User: The target is an ACT domain-containing protein from Bacillota: MLVKQLSVFMENRPGRLYKLTHALGKEGIDFVTLSIADTKDFGIVRFIARDNERAFEILKNEGFTVGITELIGVEVADKPNALAEVVALMEQENINIEYLYSFVLTNHNTAKILMRVNDTERAVKILEQKGIKLLSEKIL

The starting binder is a nanobody: QLQLVESGGGLVQAGGSLRLSCTASGSIGDAGWFRQGPGKEREFVAYINLSATDIYYADSVKGRFTISRDNAKNTLYLQMNSLKSEDTAVYYCAALDALNLKVLVWGKGTRVTVSS

Here is the predicted structure of the unmutated complex.
């Protein structure tokens, strides 16, 4: 099962990012992870909230262009070699990782890795065959 | 080195349609279309991610243009409908870095001229 990331498109105009964060912040939305890709012409804010469904509805009601990006999530031991092993496996199988990011749960000695790849079905099968724990939407 | 070649440009009357193609020499991740009108800076037109699940347009073309891709053919498309004279430009496809949206490779461009 894939992890759903919210993606918010913004044309570059003053105040759009502030309006996004304010709309979510006033409703008490708690972010698991967030990243911003921004250019001269447009940007994409990518995040996962603990309540993704509520965040999605808030942003749609505020008039934002919101999409859902499906990522592969894996859980590994919180140590440097664990990430490298996942990356090496994707490389060995000629699967390109387009981007990834990770975070650590405060009460566990594990890290969650979220990645987008160029061949999702094959990557999932390979990860499962290697016994790597896959995450679901309710990982949070 | 990845190369991008656009085609399908030409002369079209206002209200008409054109379909642009961009053939890549290899696999591309995220991608976009940009354009440069006479005397203007290059501007964003449309964005599509690898899986075609995230698609965004500049306000000036929303509802009239459609970006799509065929990953098996390493080809991007831009369907342009209801063309206006202000759509006259050289159109460029671009391969984008998925993380930061930086242009990694520009296409060579194809010219679209919309006559009134």
């Amino acid at each position: 099962m894939l992890v759903k990331q919210l993606s918010v498109f913004m044309e570059n105009r003053p105040g759009r990012l502030y309006k996004l964060t304010h709309a979510l912040g006033k409703e008490g939305i708690d972010f698991v992870t967030l990243s911003i890709a921004d250019t001269k012409d447009f940007g994409i804010v990518r995040f996962i909230a603990r309540d993704n469904e509520r965040a999605f509805e808030i942003l749609k009601n505020e008039g934002f262009t919101v999409g859902i990006t499906e990522l592969i999530g894996v859980e590994v031991a919180d140590k440097p070699n664990a990430l490298a092993e996942v990356v090496a496996l994707m490389e060995q199988e000629n699967i390109n990782i387009e981007y990834l990011y990770s975070f650590v749960l405060t009460n566990h000695n594990t890290a969650k890795i979220l990645m987008r790849v160029n061949d999702t079905e094959r990557a999932v099968k390979i990860l499962e065959q290697k016994g790597i724990k896959l995450l679901s939407e309710k990982i949070l | 080195q990845l190369q991008l070649v656009e085609s399908g440009g030409g002369l079209v009357q206002a209200g008409g349609s054109l379909r642009l193609s961009c053939t890549a020499s290899g696999s591309i991740g995220d991608a976009g279309w940009f354009r440069q009108g006479p005397g203007k800076e290059r501007e964003f037109v449309a964005y599509i991610n690898l899986s075609a699940t995230d698609i965004y347009y500049a306000d000036s073309v929303k509802g009239r243009f459609t970006i799509s891709r065929d990953n098996a053919k390493n080809t991007l498309y831009l369907q342009m409908n209801s063309l206006k004279s202000e759509d006259t430009a050289v159109y460029y496809c671009a391969a984008l870095d998925a993380l930061n949206l930086k242009v990694l490779v520009w296409g060579k461009g194809t010219r679209v001229t919309v006559s009134s």

Where do they meet?

Expert: Mostly along the target's strands and adjoining loops. Numbering runs sequentially along each chain, not by an antibody scheme. Binder Phe44, Tyr47, Tyr56 and Leu101 cover a hydrophobic patch around target Phe9, Phe42 and Ile44, while binder Asn49 and Leu50 meet a charged area around target Glu98 and Arg116. All structures and binding effects here are computed, and would need experiments to confirm them.

User: Which better describes the L99M variant: a stronger binder than the start, or a weaker one?

Expert: Neither; it is predicted to bind about equally, so the start remains the current lead. Like leucine, methionine rests against target Tyr99 and hydrogen-bonds through its backbone to target Arg46.

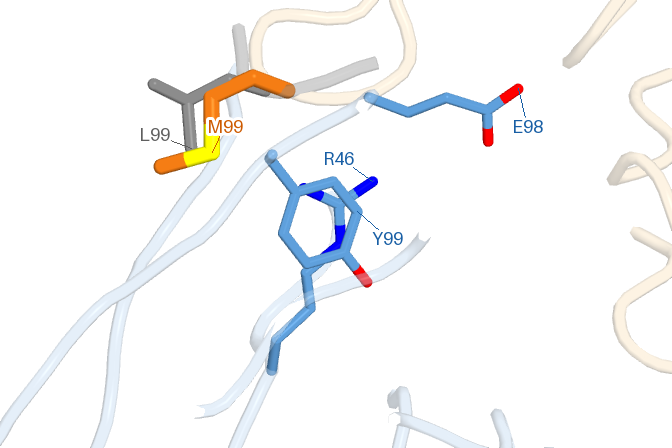
L99M near target Arg46, Glu98 and Tyr99, with the old side chain gray, the new one orange and target residues blue. In every panel, a dashed line is a polar contact in that particular model; the description keeps to bonds found in a majority of the models.

User: Is L50R predicted to improve on the current lead?

Expert: Yes, an improvement, and it is carried forward. Leucine simply lies against target Glu98 and Asn118. Arginine keeps the Asn118 contact and forms a salt bridge with Glu98, which probably outweighs repulsion from nearby target Arg116. Binder Asp54 also gains a hydrogen bond to target Ser7.

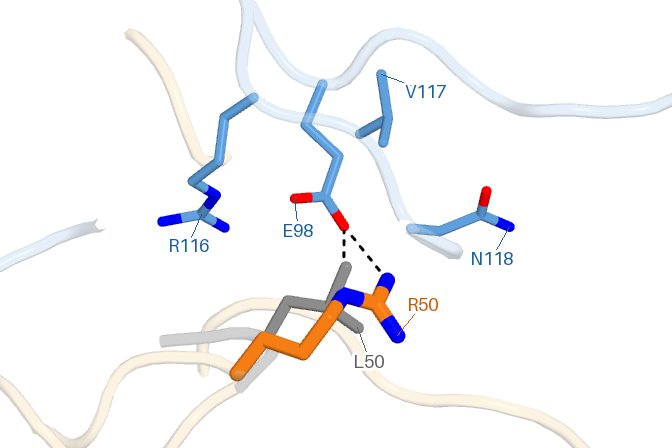
L50R near target Glu98, Arg116 and Asn118.

User: Predict the effect of L99F on complex formation.

Expert: It is predicted to be essentially unaffected, so leucine stays. Phenylalanine keeps the backbone bond to target Arg46 and the contact with target Tyr99, and its ring apparently adds little.

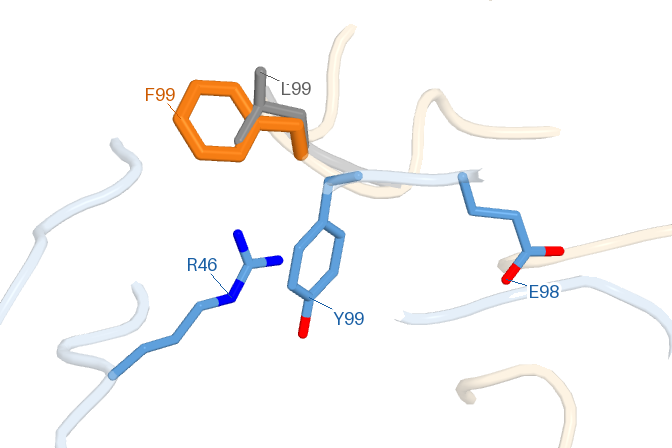
L99F beside target Arg46, Glu98 and Tyr99.

User: Is the binder improved by D54R?

Expert: It appears not; predicted binding worsens sharply. Binder Asp54 hydrogen-bonds to target Ser7, Thr69 and the Ile68 backbone. The variant cannot be placed reliably, but a long, positive side chain plausibly fits badly there.

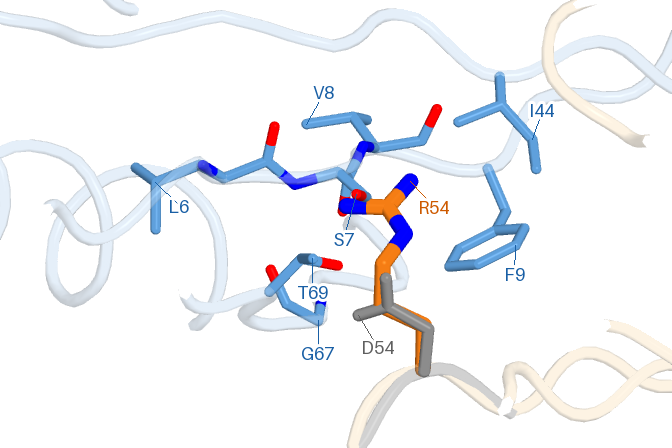
D54R overlaid on the earlier pose, with target Ser7, Phe9 and Thr69.

User: Classify D54M as affinity-enhancing, affinity-reducing or neutral.

Expert: Neutral in the predictions, so aspartate stays. Methionine gives up the hydrogen bonds but nestles against target Ser7, Phe9 and Gly67, which may compensate.

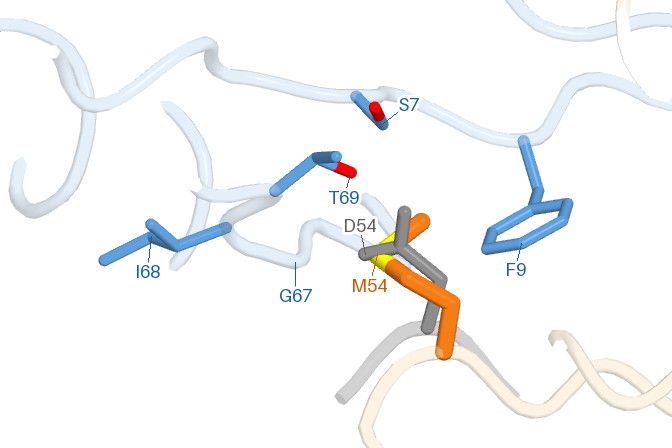
D54M among target Ser7, Phe9, Gly67 and Thr69.

User: Does Y56E reduce binding to the target?

Expert: Yes, it greatly reduces predicted binding. Binder Tyr56 lies against target Phe9, Phe42 and Thr65, and no dependable arrangement emerges with glutamate. A charge is probably a poor substitute for a ring on this aromatic surface.

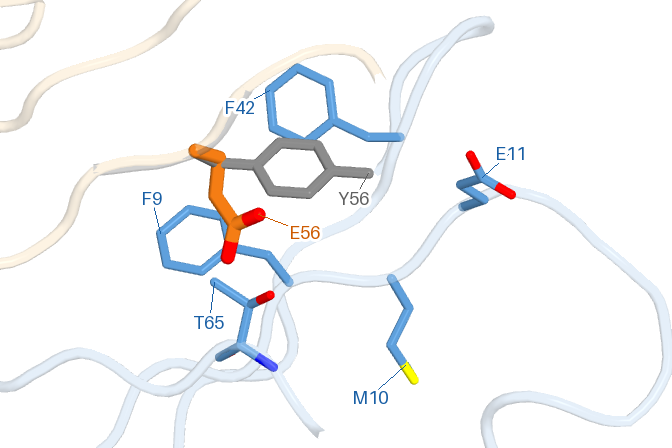
Y56E overlaid on the earlier pose, with target Phe9, Phe42 and Thr65.

User: Is the D30P variant a stronger or weaker binder than the current lead?

Expert: A weaker one, as modelled. Binder Asp30 forms a salt bridge with target Arg116, whereas proline makes no lasting contact. The binder also shifts, and its Arg50 loses the bridge to target Glu98, so the cost may extend beyond the changed residue.

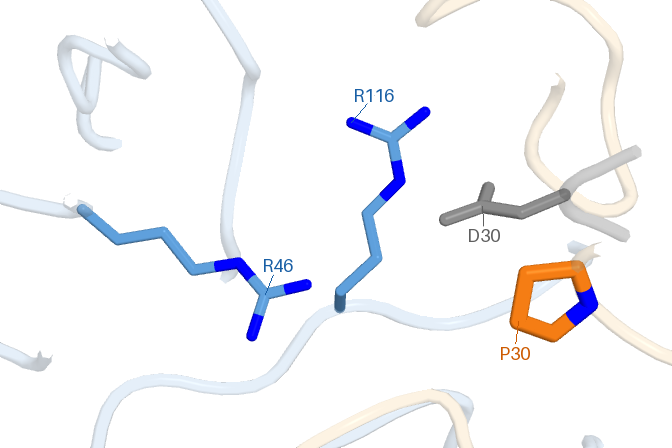
D30P with target Arg46 and Arg116.

User: Is N49D/A98W predicted to be an improvement?

Expert: No, a large step backward. In the current lead, binder Asn49 only grazes target Thr69 and Arg116, while binder Ala98 sits against target Glu98 and Tyr99, its backbone bonded to target Arg46. The variant has no trustworthy placement. Tryptophan may be too bulky, but this trial cannot separate the changes.

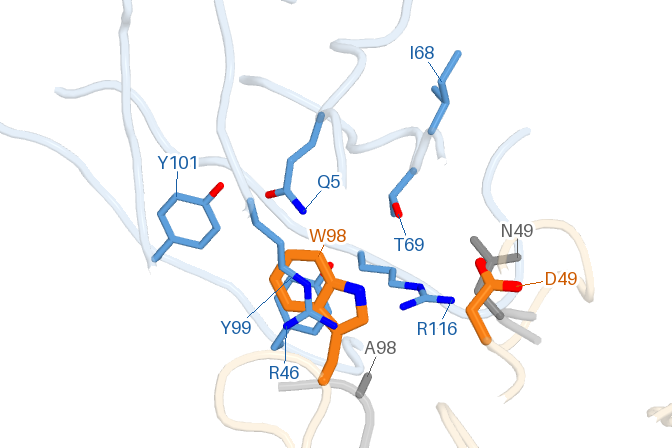
N49D/A98W near target Arg46, Thr69, Tyr99 and Arg116.

User: Predict how L101P affects complex formation.

Expert: It is predicted to be strongly disfavoured. Binder Leu101 tucks against target Ala37, Thr39, Phe42 and Ile44. How the variant would sit is unclear, but proline probably fills that space poorly and may distort the loop.

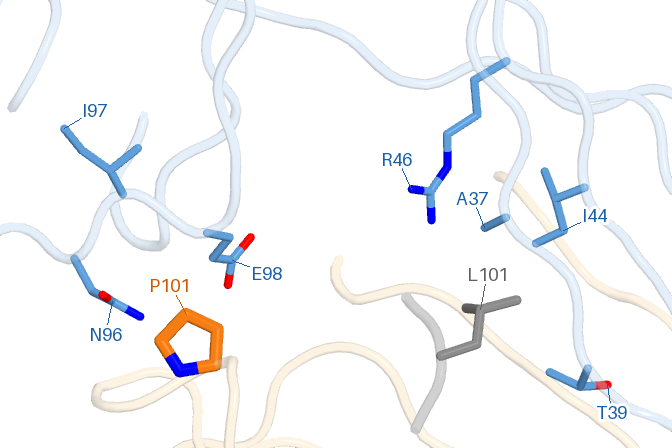
L101P overlaid on the earlier pose, with target Ala37, Thr39 and Ile44.

User: Is the binder improved by D54W/A98F?

Expert: It appears not; computed binding is far worse. No convincing complex shows what replaces the hydrogen bonds of binder Asp54 or the fit of binder Ala98 against target Tyr99. Either new ring could crowd the interface.

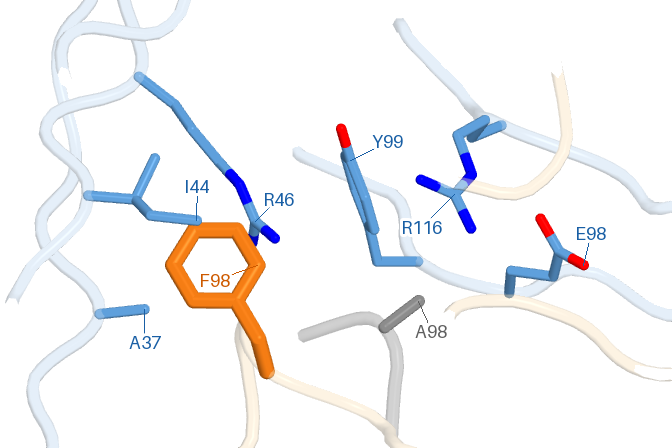
A98F overlaid on the earlier pose, with target Arg46, Glu98 and Tyr99.

User: How would you classify the effect of R50W/L99P on affinity?

Expert: Strongly affinity-reducing, by prediction. Tryptophan merely brushes target Glu98, where arginine forms a salt bridge. Proline still touches target Tyr99 but loses the backbone bond to target Arg46. Either loss could matter.

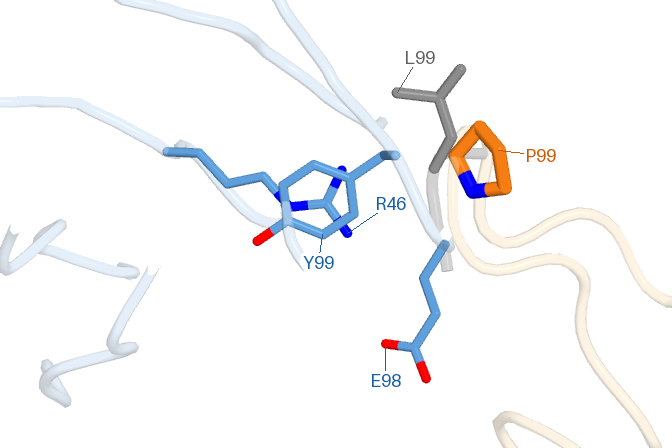
L99P beside target Arg46, Glu98 and Tyr99.

User: Does R50W alone reduce binding?

Expert: Yes, it is predicted to. Tryptophan keeps the contact with target Asn118 but cannot form the salt bridge to target Glu98. The drop is smaller than for R50W/L99P, suggesting that the proline does additional harm in that pair.

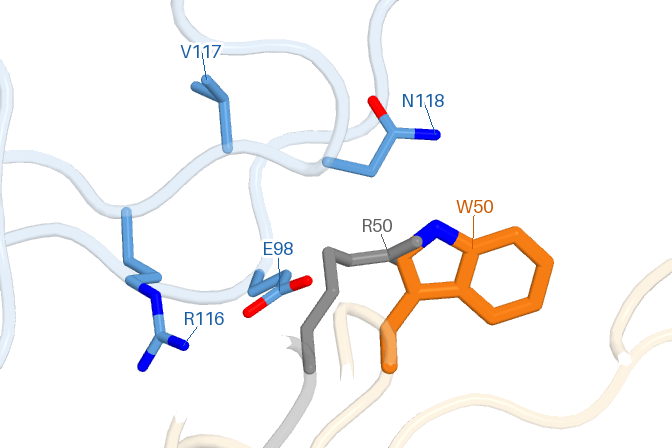
R50W near target Glu98, Arg116 and Asn118.

User: Which better describes the S51Y/L96I variant: stronger or weaker?

Expert: A stronger binder in the predictions, and it becomes the current lead. Binder Ser51 has no consistent partner, whereas tyrosine leans on target Arg116 and hydrogen-bonds to target Thr120 and the Val117 backbone. Binder position 96 makes no stable contact before or after. Tyrosine is thus the likelier contributor, though neither change is tested alone.

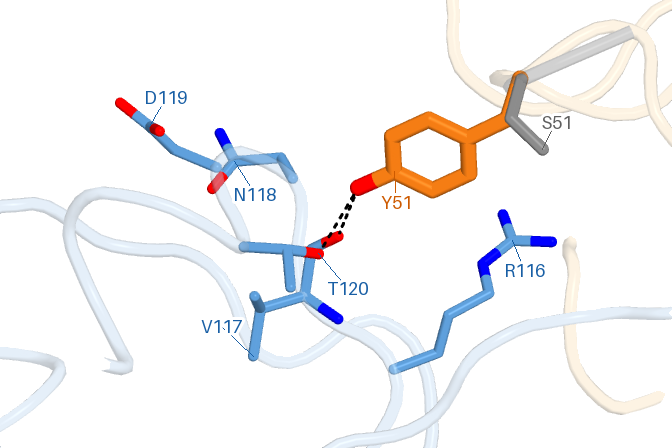
S51Y beside target Arg116, Val117 and Thr120.

User: Is R50W predicted to be an improvement on this new lead?

Expert: No, a large step backward. The salt bridge to target Glu98 goes, and tryptophan only skims target Arg116 and Asn118. Binder Tyr51 also loses its packing against Arg116, which may explain the steeper cost here.

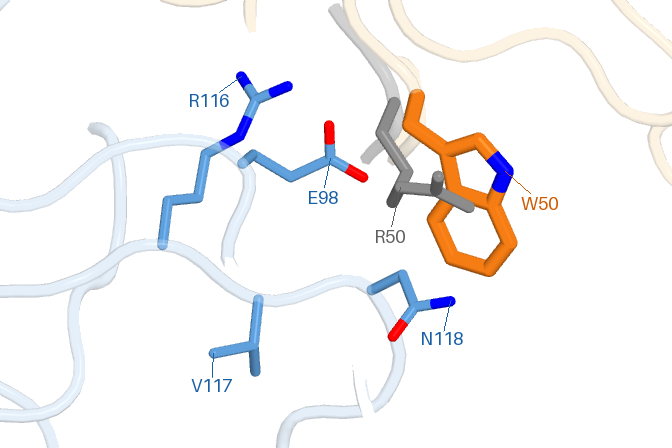
R50W with target Glu98, Arg116, Val117 and Asn118.

User: Predict the outcome of L101E for complex formation.

Expert: It is predicted to be heavily disfavoured. Leucine's contacts with target Ala37, Thr39, Phe42 and Ile44 are largely nonpolar. The variant finds no reliable position, presumably because burying a charge there is costly.

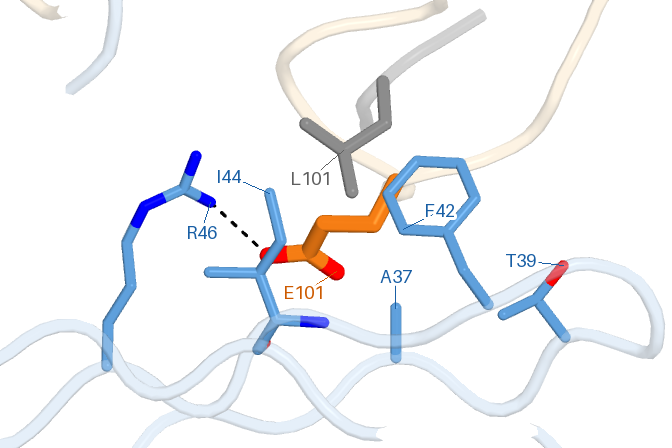
L101E near target Ala37, Thr39, Phe42 and Ile44.

User: Is the binder improved by D30Y?

Expert: It appears not; modelled binding worsens. Tyrosine touches and hydrogen-bonds to target Glu98 but forfeits aspartate's salt bridge with target Arg116, and binder Tyr51 loses its bond to target Thr120. Together with D30P, this suggests that the negative charge is useful.

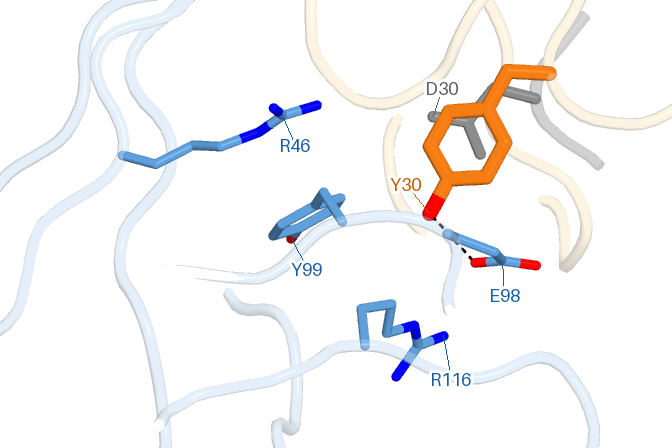
D30Y near target Glu98 and Arg116.

User: Classify D30P/D54Y as affinity-enhancing, affinity-reducing or neutral.

Expert: It is expected to be severely affinity-reducing. It removes the aspartates that engage target Arg116, Ser7 and Thr69, and leaves the binding geometry unresolved. D30P is unfavourable alone in an earlier lead, so tyrosine's share is uncertain.

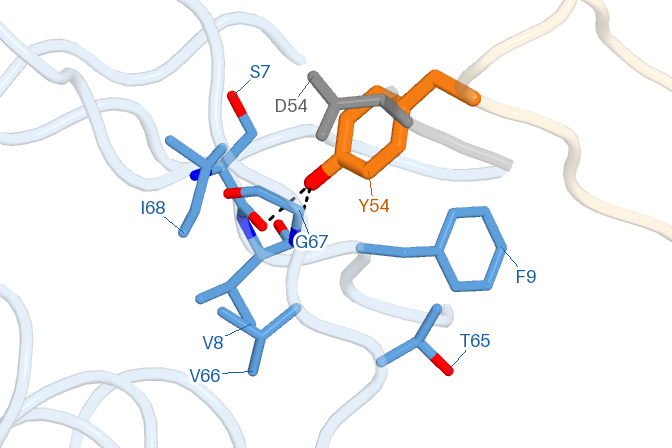
D54Y near target Ser7, Phe9, Gly67 and Ile68.

User: Does D54E reduce binding?

Expert: No, it greatly increases predicted binding, and the change is kept. Glutamate retains the hydrogen bonds to target Ser7 and Thr69 and now presses against Ser7, giving up aspartate's contacts with target Phe9, Gly67 and Ile68. Binder Tyr56 gains a hydrogen bond to target Ser7 and contact with target Ile44, and binder Phe44 reaches target Phe9. The extra methylene may let these aromatic residues settle better, though the contacts do not fully explain so large a gain.

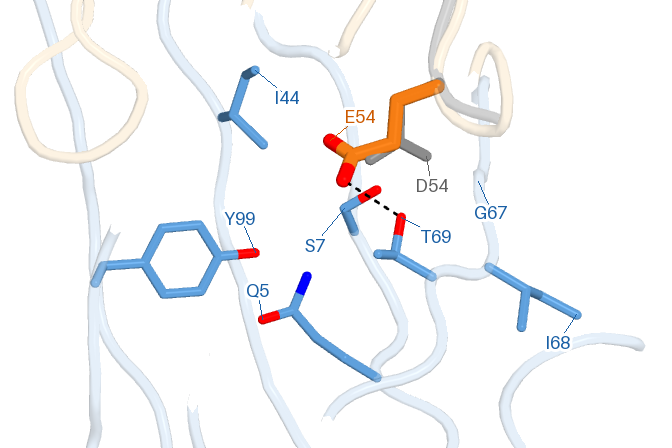
D54E among target Ser7, Ile44 and Thr69.

User: Which design ranks best overall?

Expert: The L50R/S51Y/D54E/L96I variant, which is predicted to bind far better than the start and has a confidently modelled interface.

Its sequence is: QLQLVESGGGLVQAGGSLRLSCTASGSIGDAGWFRQGPGKEREFVAYINRYATEIYYADSVKGRFTISRDNAKNTLYLQMNSLKSEDTAVYYCAAIDALNLKVLVWGKGTRVTVSS

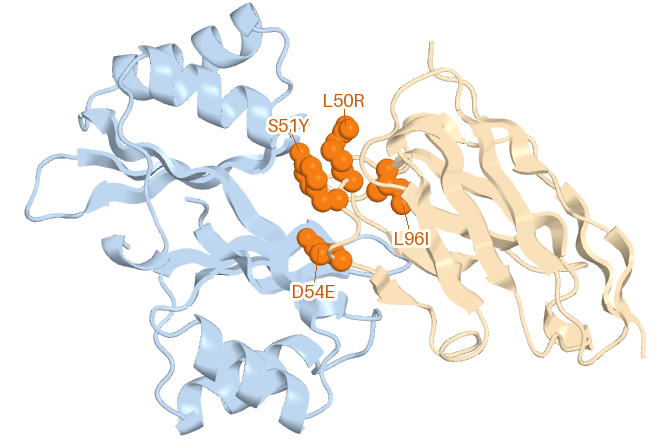
The final complex, with the target pale blue, the binder pale orange and the L50R/S51Y/D54E/L96I side chains as orange spheres.

User: What does this target want from a binder?

Expert: The predictions favour nonpolar and aromatic cover for target Phe9, Phe42 and Ile44, supplied by binder Phe44, Tyr47, Tyr56 and Leu101. Beside that patch, they favour glutamate at binder position 54 to accept hydrogen bonds from target Ser7 and Thr69. In the charged area they favour complementary pairs, binder Asp30 with target Arg116 and binder Arg50 with target Glu98, probably helped by binder Tyr51 reaching target Thr120. Binder positions 98 and 99 hold target Arg46 through their backbones, and leucine, methionine and phenylalanine serve about equally at 99.

On the binder, the predictions argue against glutamate at 56 or 101, arginine at 54, tryptophan at 50, tyrosine at 30, and proline at 30, 101 and probably 99. Large rings at 54 or 98 also look risky, although that evidence comes only from paired changes.